# Side-chain changes in a minibinder against a PDZ domain protein

The target is a PDZ domain-containing protein from Clupeocephala.

Target sequence: DRCKLHNVALSGGAPWGFTLRGGLEHGEPLIITKVEEGSKAAAVRLQAGDELVTINEVPLNGYRQEAICLVKGSHKTLTLEVKR

Starting binder: DIYKRELIKAMAEYKEKLKKYPEAANAIAKYIKKLEKVPESTKEFLDILNKALLKIFAILREAEKKGDKEEAEKIRELLLIMSEYYEIIEKMLQ

Folding the sequences together gives this model.
Amino acid sequence: DRCKLHNVALSGGAPWGFTLRGGLEHGEPLIITKVEEGSKAAAVRLQAGDELVTINEVPLNGYRQEAICLVKGSHKTLTLEVKR
Amino acid sequence: DIYKRELIKAMAEYKEKLKKYPEAANAIAKYIKKLEKVPESTKEFLDILNKALLKIFAILREAEKKGDKEEAEKIRELLLIMSEYYEIIEKMLQ
Repeated sequence: DRCKLHNVALSGGAPWGFTLRGGLEHGEPLIITKVEEGSKAAAVRLQAGDELVTINEVPLNGYRQEAICLVKGSHKTLTLEVKR
Repeated sequence: DIYKRELIKAMAEYKEKLKKYPEAANAIAKYIKKLEKVPESTKEFLDILNKALLKIFAILREAEKKGDKEEAEKIRELLLIMSEYYEIIEKMLQ
């Protein structure tokens, strides 16, 4: 089946409770690697294996550093669009 | 401030390589000036570098939309260099 896009919205500020791997720097998709139990990310059902494609309505170039910079700049709310 | 000087030198080189693309060159010049004023071993330095990276990523997106392939490649090269220094400096602050 075709992958599906999922939108999630996290509130309350960092820490958000997920980690990333990959990125276009190394010719790889940008993937959520871990979602911490009991975290804001877990509360909105973000999942390990999700491919990150949009942060705060910014469609990503695919670079891991771009994603990191956008997340670090998100002080109160963080919105993500992922492929599952 | 060894990494700061190396970073600014690289940014200045890419400003010159991109001089015929004023949106990029001007943004690079702006952030060189801001970074020069702040010690590399500070959260403030990382905050400024974070904003610089995001601005330059946005410029890359526009260059790719316009099909400016040569300019986009130069911007990608600079972004990789800046990203490396971000990671080094972030690690120093931990």

All structures and changes in binding described here are computer predictions, with no laboratory measurement behind them.

## Binder helices 3 and 4

Round 1 makes three substitutions in the starting binder: L60→Q on helix 3, and L80→M and E90→D on helix 4. L60 only grazes target N61 and Y63, L80 rests against target loop residues E25 and Y63, and E90 forms a salt bridge with target K72.

The variant is predicted to bind more tightly and becomes the reference, the best design so far, on which new substitutions are made. Q60 hydrogen-bonds to target N61, which loses its bond to the backbone of binder F57. M80 and D90 keep their predecessors' partners. Flexible methionine may fit the loops more snugly, but no single substitution can be credited.

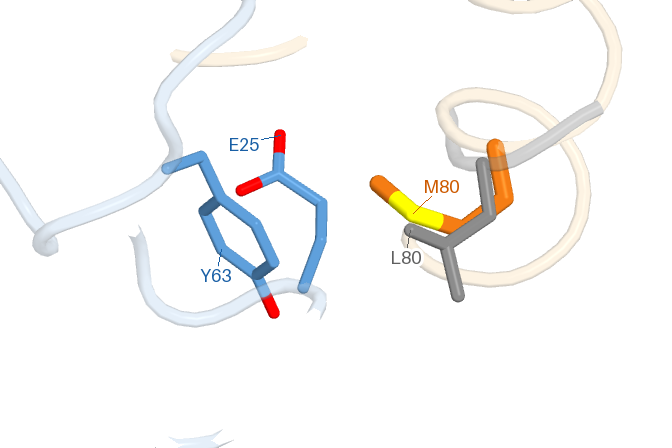
Binder L80→M, with the old side chain in gray, the new one in orange, and target E25 and Y63 in blue. Here and below, any dashes link polar atoms that lie close in one sampled model; the discussion ignores those that don't recur across predictions.

Round 2 pairs Y86→D with D90→Y on binder helix 4, where Y86 lies against target Q65 and D90 bridges to target K72. Predicted binding is sharply reduced, and the model cannot place the binder reliably. Giving up both an aromatic contact and a charge pair is a plausible cause, though their shares are unknown.

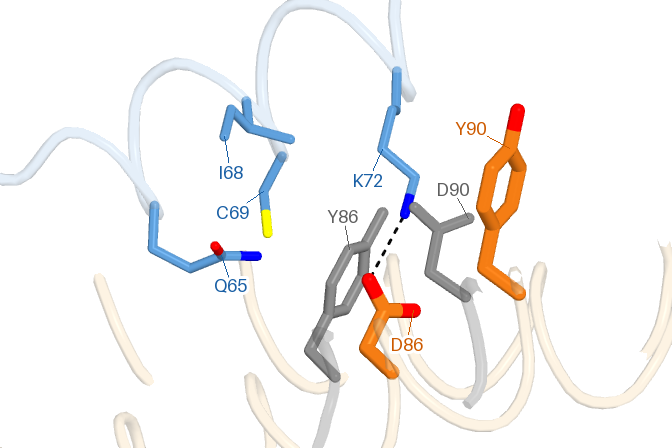
Binder Y86→D and D90→Y beside target Q65, I68, C69 and K72.

## Binder position 57 and the start of the target helix

Round 3 tries F57→R on binder helix 3. The phenylalanine covers target Y63, Q65 and E66, where a loop runs into a helix. The result is a large predicted loss, with no dependable binding geometry. Arginine might look like a partner for target E66, but it probably cannot replace the ring's packing, and burying a charge is costly.

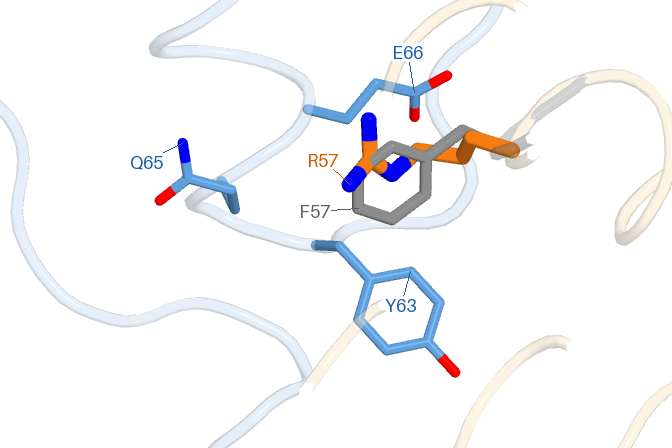
Binder F57→R overlaid on the reference pose, with target Y63, Q65 and E66.

In round 4, F57→M replaces the same ring, on target Y63, Q65 and E66, with a flexible nonpolar chain. The modelled interface deteriorates badly, and the binder's placement becomes uncertain. Hydrophobicity alone seems insufficient here, which suggests that the ring's flat, rigid shape matters.

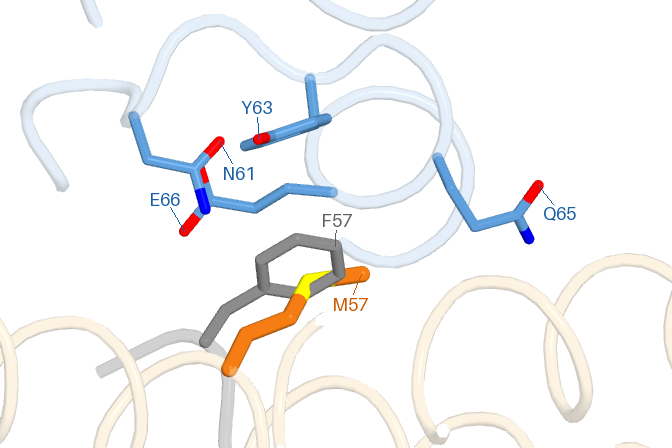
Binder F57→M near target N61, Y63, Q65 and E66.

Round 5 combines F57→Y, R61→N and Y86→R. Alongside F57's patch, binder R61 hydrogen-bonds to the backbone of target P59, touches target N61 and forms a salt bridge with target E66. Binder Y86 meets target Q65.

This variant is predicted to bind far more weakly, and no convincing complex emerges. Asparagine is probably too short to reach all of arginine's partners, but with three contact residues changed, the blame cannot be divided.

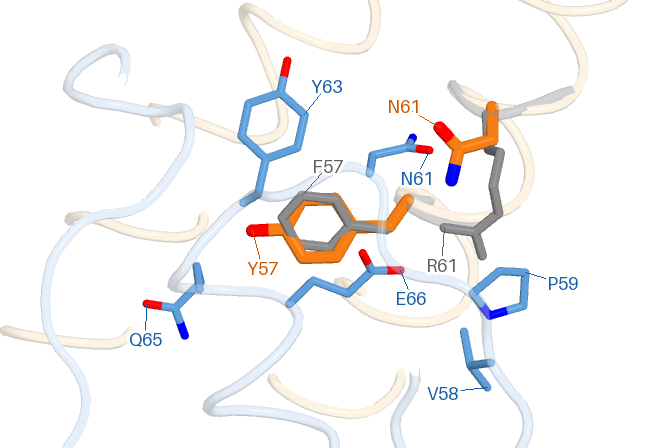
Binder F57→Y and R61→N overlaid on the reference pose, with target residues including P59, N61, Y63 and E66.

Round 6 tests F57→W and R61→K, changing the ring on target Y63, Q65 and E66 and the cation beside target P59, N61 and E66. Predicted binding falls steeply.

K61 retains arginine's contacts, while W57 touches target N61 in place of Q65. Binder helix 4 also changes partners: R76 hydrogen-bonds to target Y63, E87 does so to target Q65, and Y86 leaves target Q65 for K72. The larger indole may push the helices out of their preferred fit, although lysine could contribute.

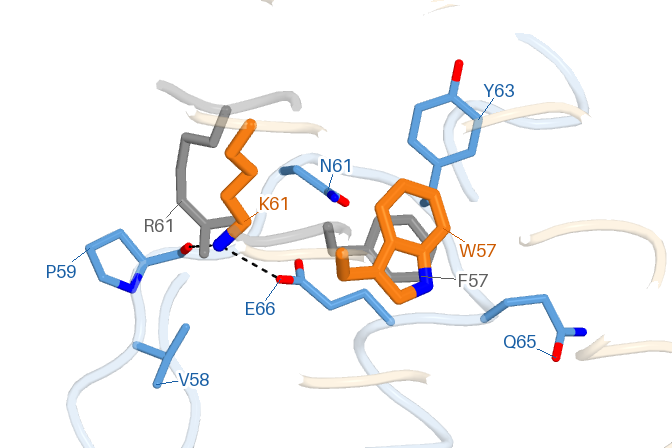
Binder F57→W and R61→K among target V58, P59, N61, Y63, Q65 and E66.

## The binder helices behind the interface

Round 7 introduces R5→K on binder helix 1 and A29→S on helix 2, where neither residue has a lasting contact with the target. Predicted binding is essentially unchanged, so the round 1 design remains the reference. The new side chains also find no steady partner, which probably explains the neutral result.

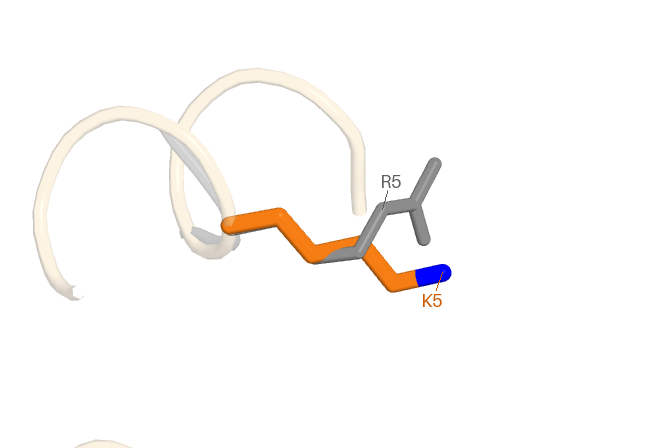
Binder R5→K, with no target residue near enough to draw.

## Binder helix 3 along the target helix

Round 8 makes N50→E on binder helix 3. N50 sits against target C69 and hydrogen-bonds to its backbone. A large predicted loss follows, leaving the complex poorly defined. Asparagine can donate a hydrogen bond to a backbone carbonyl, whereas the longer, charged glutamate cannot, and that difference is the likely cause.

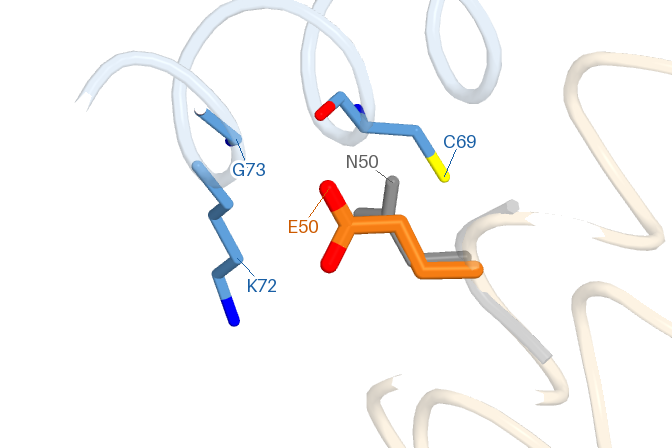
Binder N50→E next to target C69, K72 and G73.

Round 9 repeats N50→E at the contact with target C69 and adds I89→F, at a binder helix 4 position with no steady target partner. Predicted binding is again greatly reduced, without a trustworthy pose. Since N50→E does this alone, all we learn about phenylalanine is that it offers no rescue.

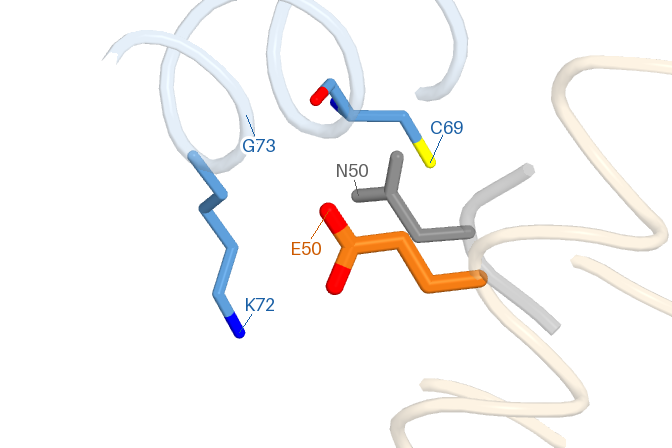
The binder's N50→E substitution, shown with target C69, K72 and G73.

With L53→F, round 10 enlarges a binder leucine that lies against target Q65 and C69, one helical turn apart. The variant is predicted to bind much more weakly, and the model settles on no clear arrangement. Leucine probably fills the space between the helices already, leaving little room for a ring.

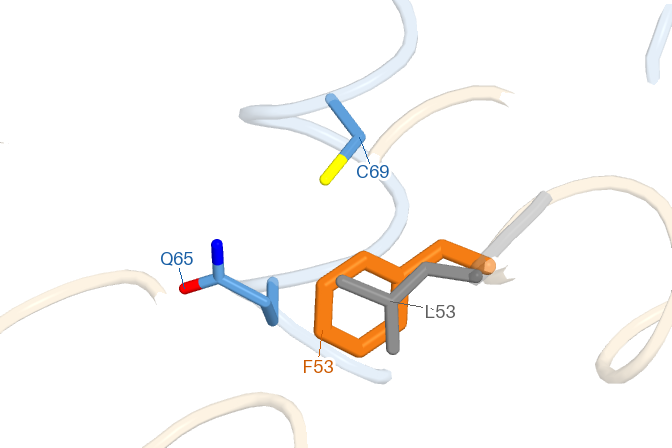
Binder L53→F facing target Q65 and C69.

Round 11 takes F57→Y alone, adding a hydroxyl to the ring on target Y63, Q65 and E66. The modelled interface deteriorates severely, and its contacts cannot be read with confidence. The hydroxyl may crowd the target or be buried without a partner. Together with the arginine and methionine results, this points to a site closely matched to phenylalanine.

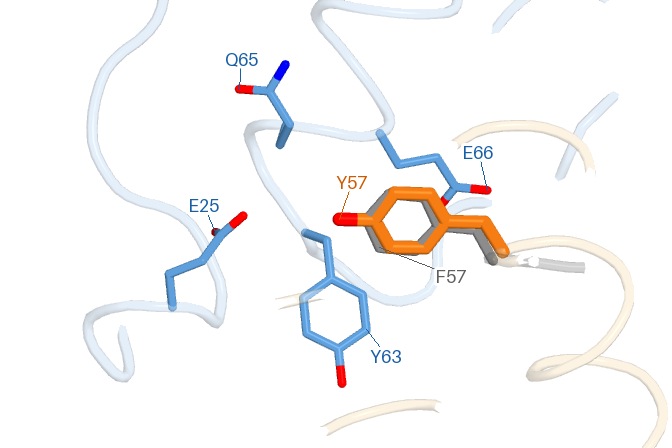
Binder F57→Y with target E25, Y63, Q65 and E66.

## Around target Q65 and C69

Round 12 makes E87→Q on binder helix 4. E87 pairs with target R64 in the starting design but has no steady contact in the reference. Predicted binding is improved, and this variant becomes the reference.

Q87 hydrogen-bonds to target Q65, and binder Y86 gains contact with target I68. The amide keeps glutamate's length while adding a hydrogen-bond donor and removing a charge, which probably suits the neutral glutamine opposite.

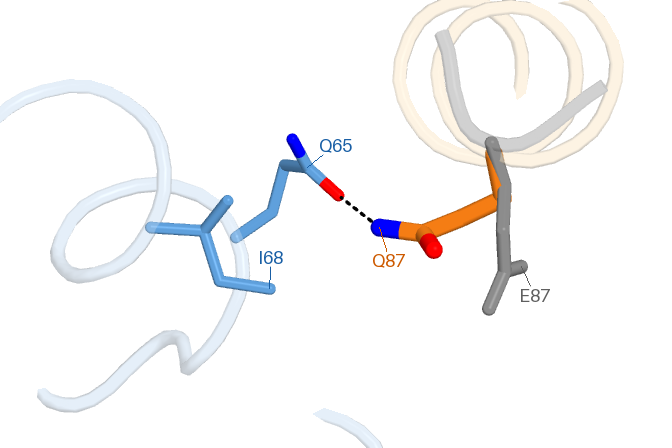
Binder E87→Q beside target Q65 and I68.

Round 13 applies L53→A, S83→L and Q87→N. All three binder residues meet target Q65, L53 and S83 by packing and Q87 by a hydrogen bond, and L53 also touches target C69. The predicted loss is large, and the binder has no reliable placement. Alanine could leave a gap, leucine could crowd the space serine occupies, and asparagine could fall short of its partner, but none is tested alone.

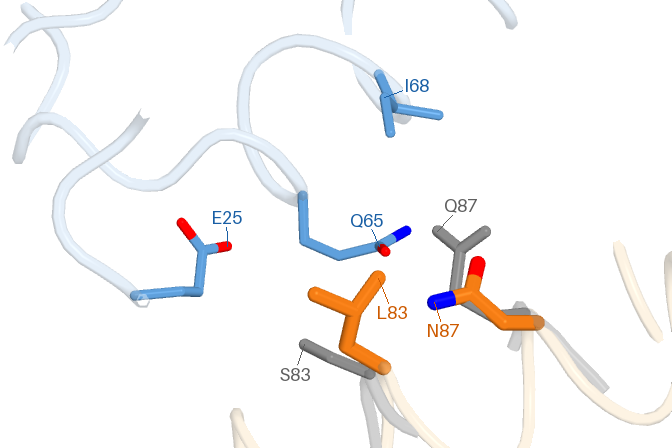
Binder S83→L and Q87→N overlaid on the reference pose, with target E25, Q65 and I68.

In round 14, L54→Q changes a binder helix 3 leucine that covers target C69 and L70. Predicted binding drops markedly. Q54 touches only target L70, binder L53 and Y86 both lose target Q65, and binder M80 loses target E25. A polar amide is probably a poor match for this nonpolar patch, and the disturbance appears to spread to both binder helices.

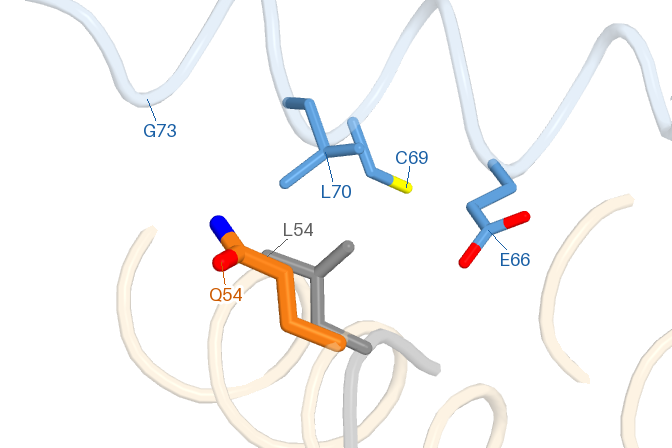
Binder L54→Q near target E66, C69, L70 and G73.

## The target loops at E25 and Y63

Round 15 combines M80→F with Q87→E. Binder M80 rests on target E25 and Y63, while Q87 hydrogen-bonds to target Q65. The pair gives a large predicted loss.

F80 keeps only target E25, and E87 merely brushes target Q65. Binder E64 picks up target Y63 and binder Y86 picks up target K72, but binder L53 loses its contact with target Q65, and binder Q60 and R61 lose hydrogen bonds to target N61 and P59, respectively. Undoing round 12 probably explains part of the loss, and a rigid ring at position 80 may add to it.

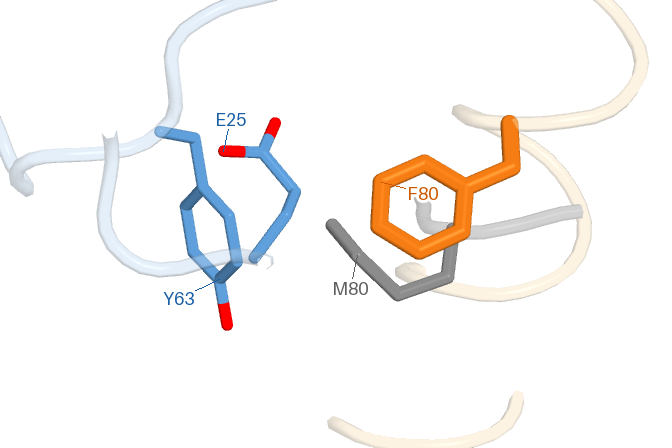
Binder M80→F with target E25 and Y63.

Round 16 uses M80→Q to replace the methionine on target E25 and Y63 with a polar chain of similar length. The variant is predicted to bind more weakly, though the drop is smaller than in round 15. Q80 makes no steady contact, and binder Q60 and R61 lose their hydrogen bonds to the target loop at P59 and N61. Nonpolar packing at position 80 may help hold the binder against that loop.

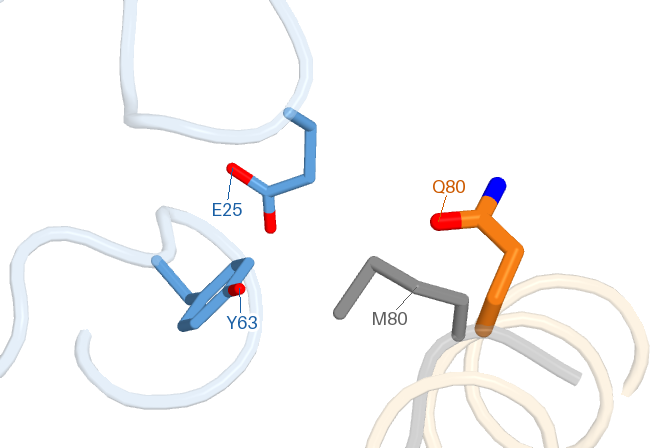
Binder M80→Q with target E25 and Y63.

## The two ends of the helix 3 contact

Round 17 tries N50→E in the reference that now carries Q87. Binder N50 still touches target C69 and bonds to its backbone. Once more the modelled interface deteriorates sharply.

This time the contacts can be read: E50 remains against target C69 but lacks the backbone hydrogen bond, and binder Y86 loses target I68. This supports the idea that position 50 needs a donor as well as contact.

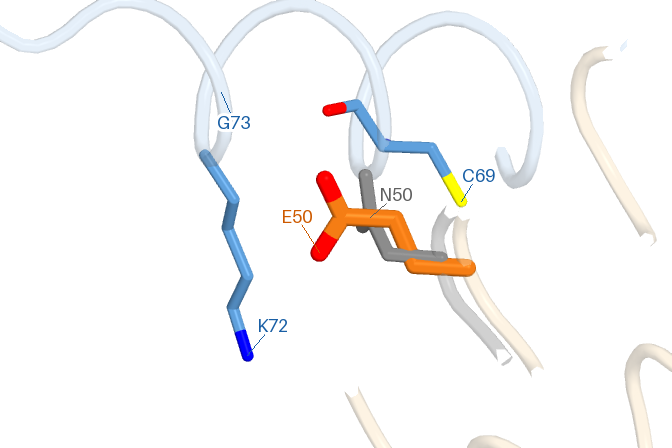
Binder N50→E alongside target C69, K72 and G73.

Round 18 makes Q60→L and E64→K on binder helix 3. Q60 hydrogen-bonds to target N61, and E64 has no steady partner. The outcome is a predicted gain, and both substitutions enter the reference.

L60 lies against target N61, which K64 only skims. The backbone of binder F57 regains its hydrogen bond to target N61, and binder R61 leaves that residue to lie against target P59. The F57 bond disappears when glutamine arrives in round 1 and returns with leucine, so Q60 may compete for the same partner. The charge reversal at position 64 could also help, and the two effects are not separated.

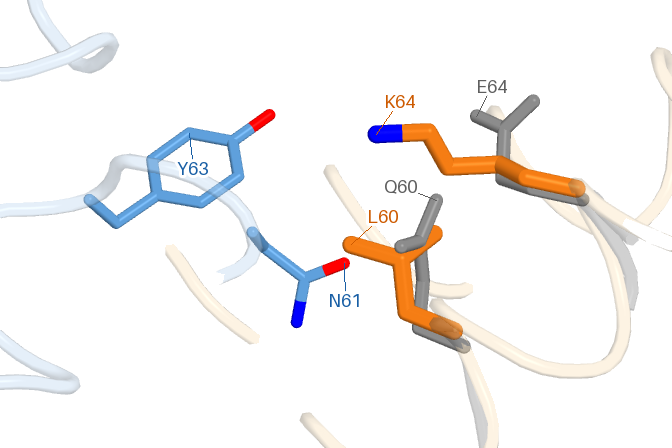
Binder Q60→L and E64→K near target N61 and Y63.

## The whole interface

The best design overall comes from round 18 and is predicted to bind far more tightly than the start, with a confidently modelled interface. It carries E64→K, L80→M, E87→Q and E90→D, with position 60 back at its original leucine.

Final binder: DIYKRELIKAMAEYKEKLKKYPEAANAIAKYIKKLEKVPESTKEFLDILNKALLKIFAILREAKKKGDKEEAEKIRELLMIMSEYYQIIDKMLQ

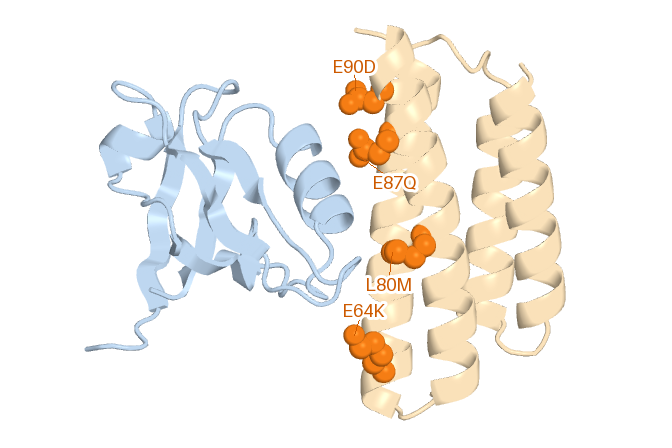
The final complex, with the target in pale blue, the binder in pale orange, and side chains that differ from the start as orange spheres.

On binder helix 3, the predictions favor a closely fitted nonpolar strip: phenylalanine at 57 over target Y63, Q65 and E66, and leucines at 53 and 54 around target C69. Hydrogen bonds to the target backbone flank it, from binder N50 to target C69 and from binder R61 to target P59. Leucine at 60, against target N61, is favored in combination with lysine at 64.

On binder helix 4, they favor flexible, nonpolar methionine at 80 against target E25 and Y63, and neutral glutamine at 87 for target Q65. The best model also keeps a small S83 and an aromatic Y86 against the target helix, and an acidic D90 opposite target K72. These three, like R61, are only ever changed in combination, so their individual importance is less certain.

The predictions argue against replacing binder F57, even with tyrosine, and against a ring at 53, glutamine at 54 or 80, or glutamate at 50.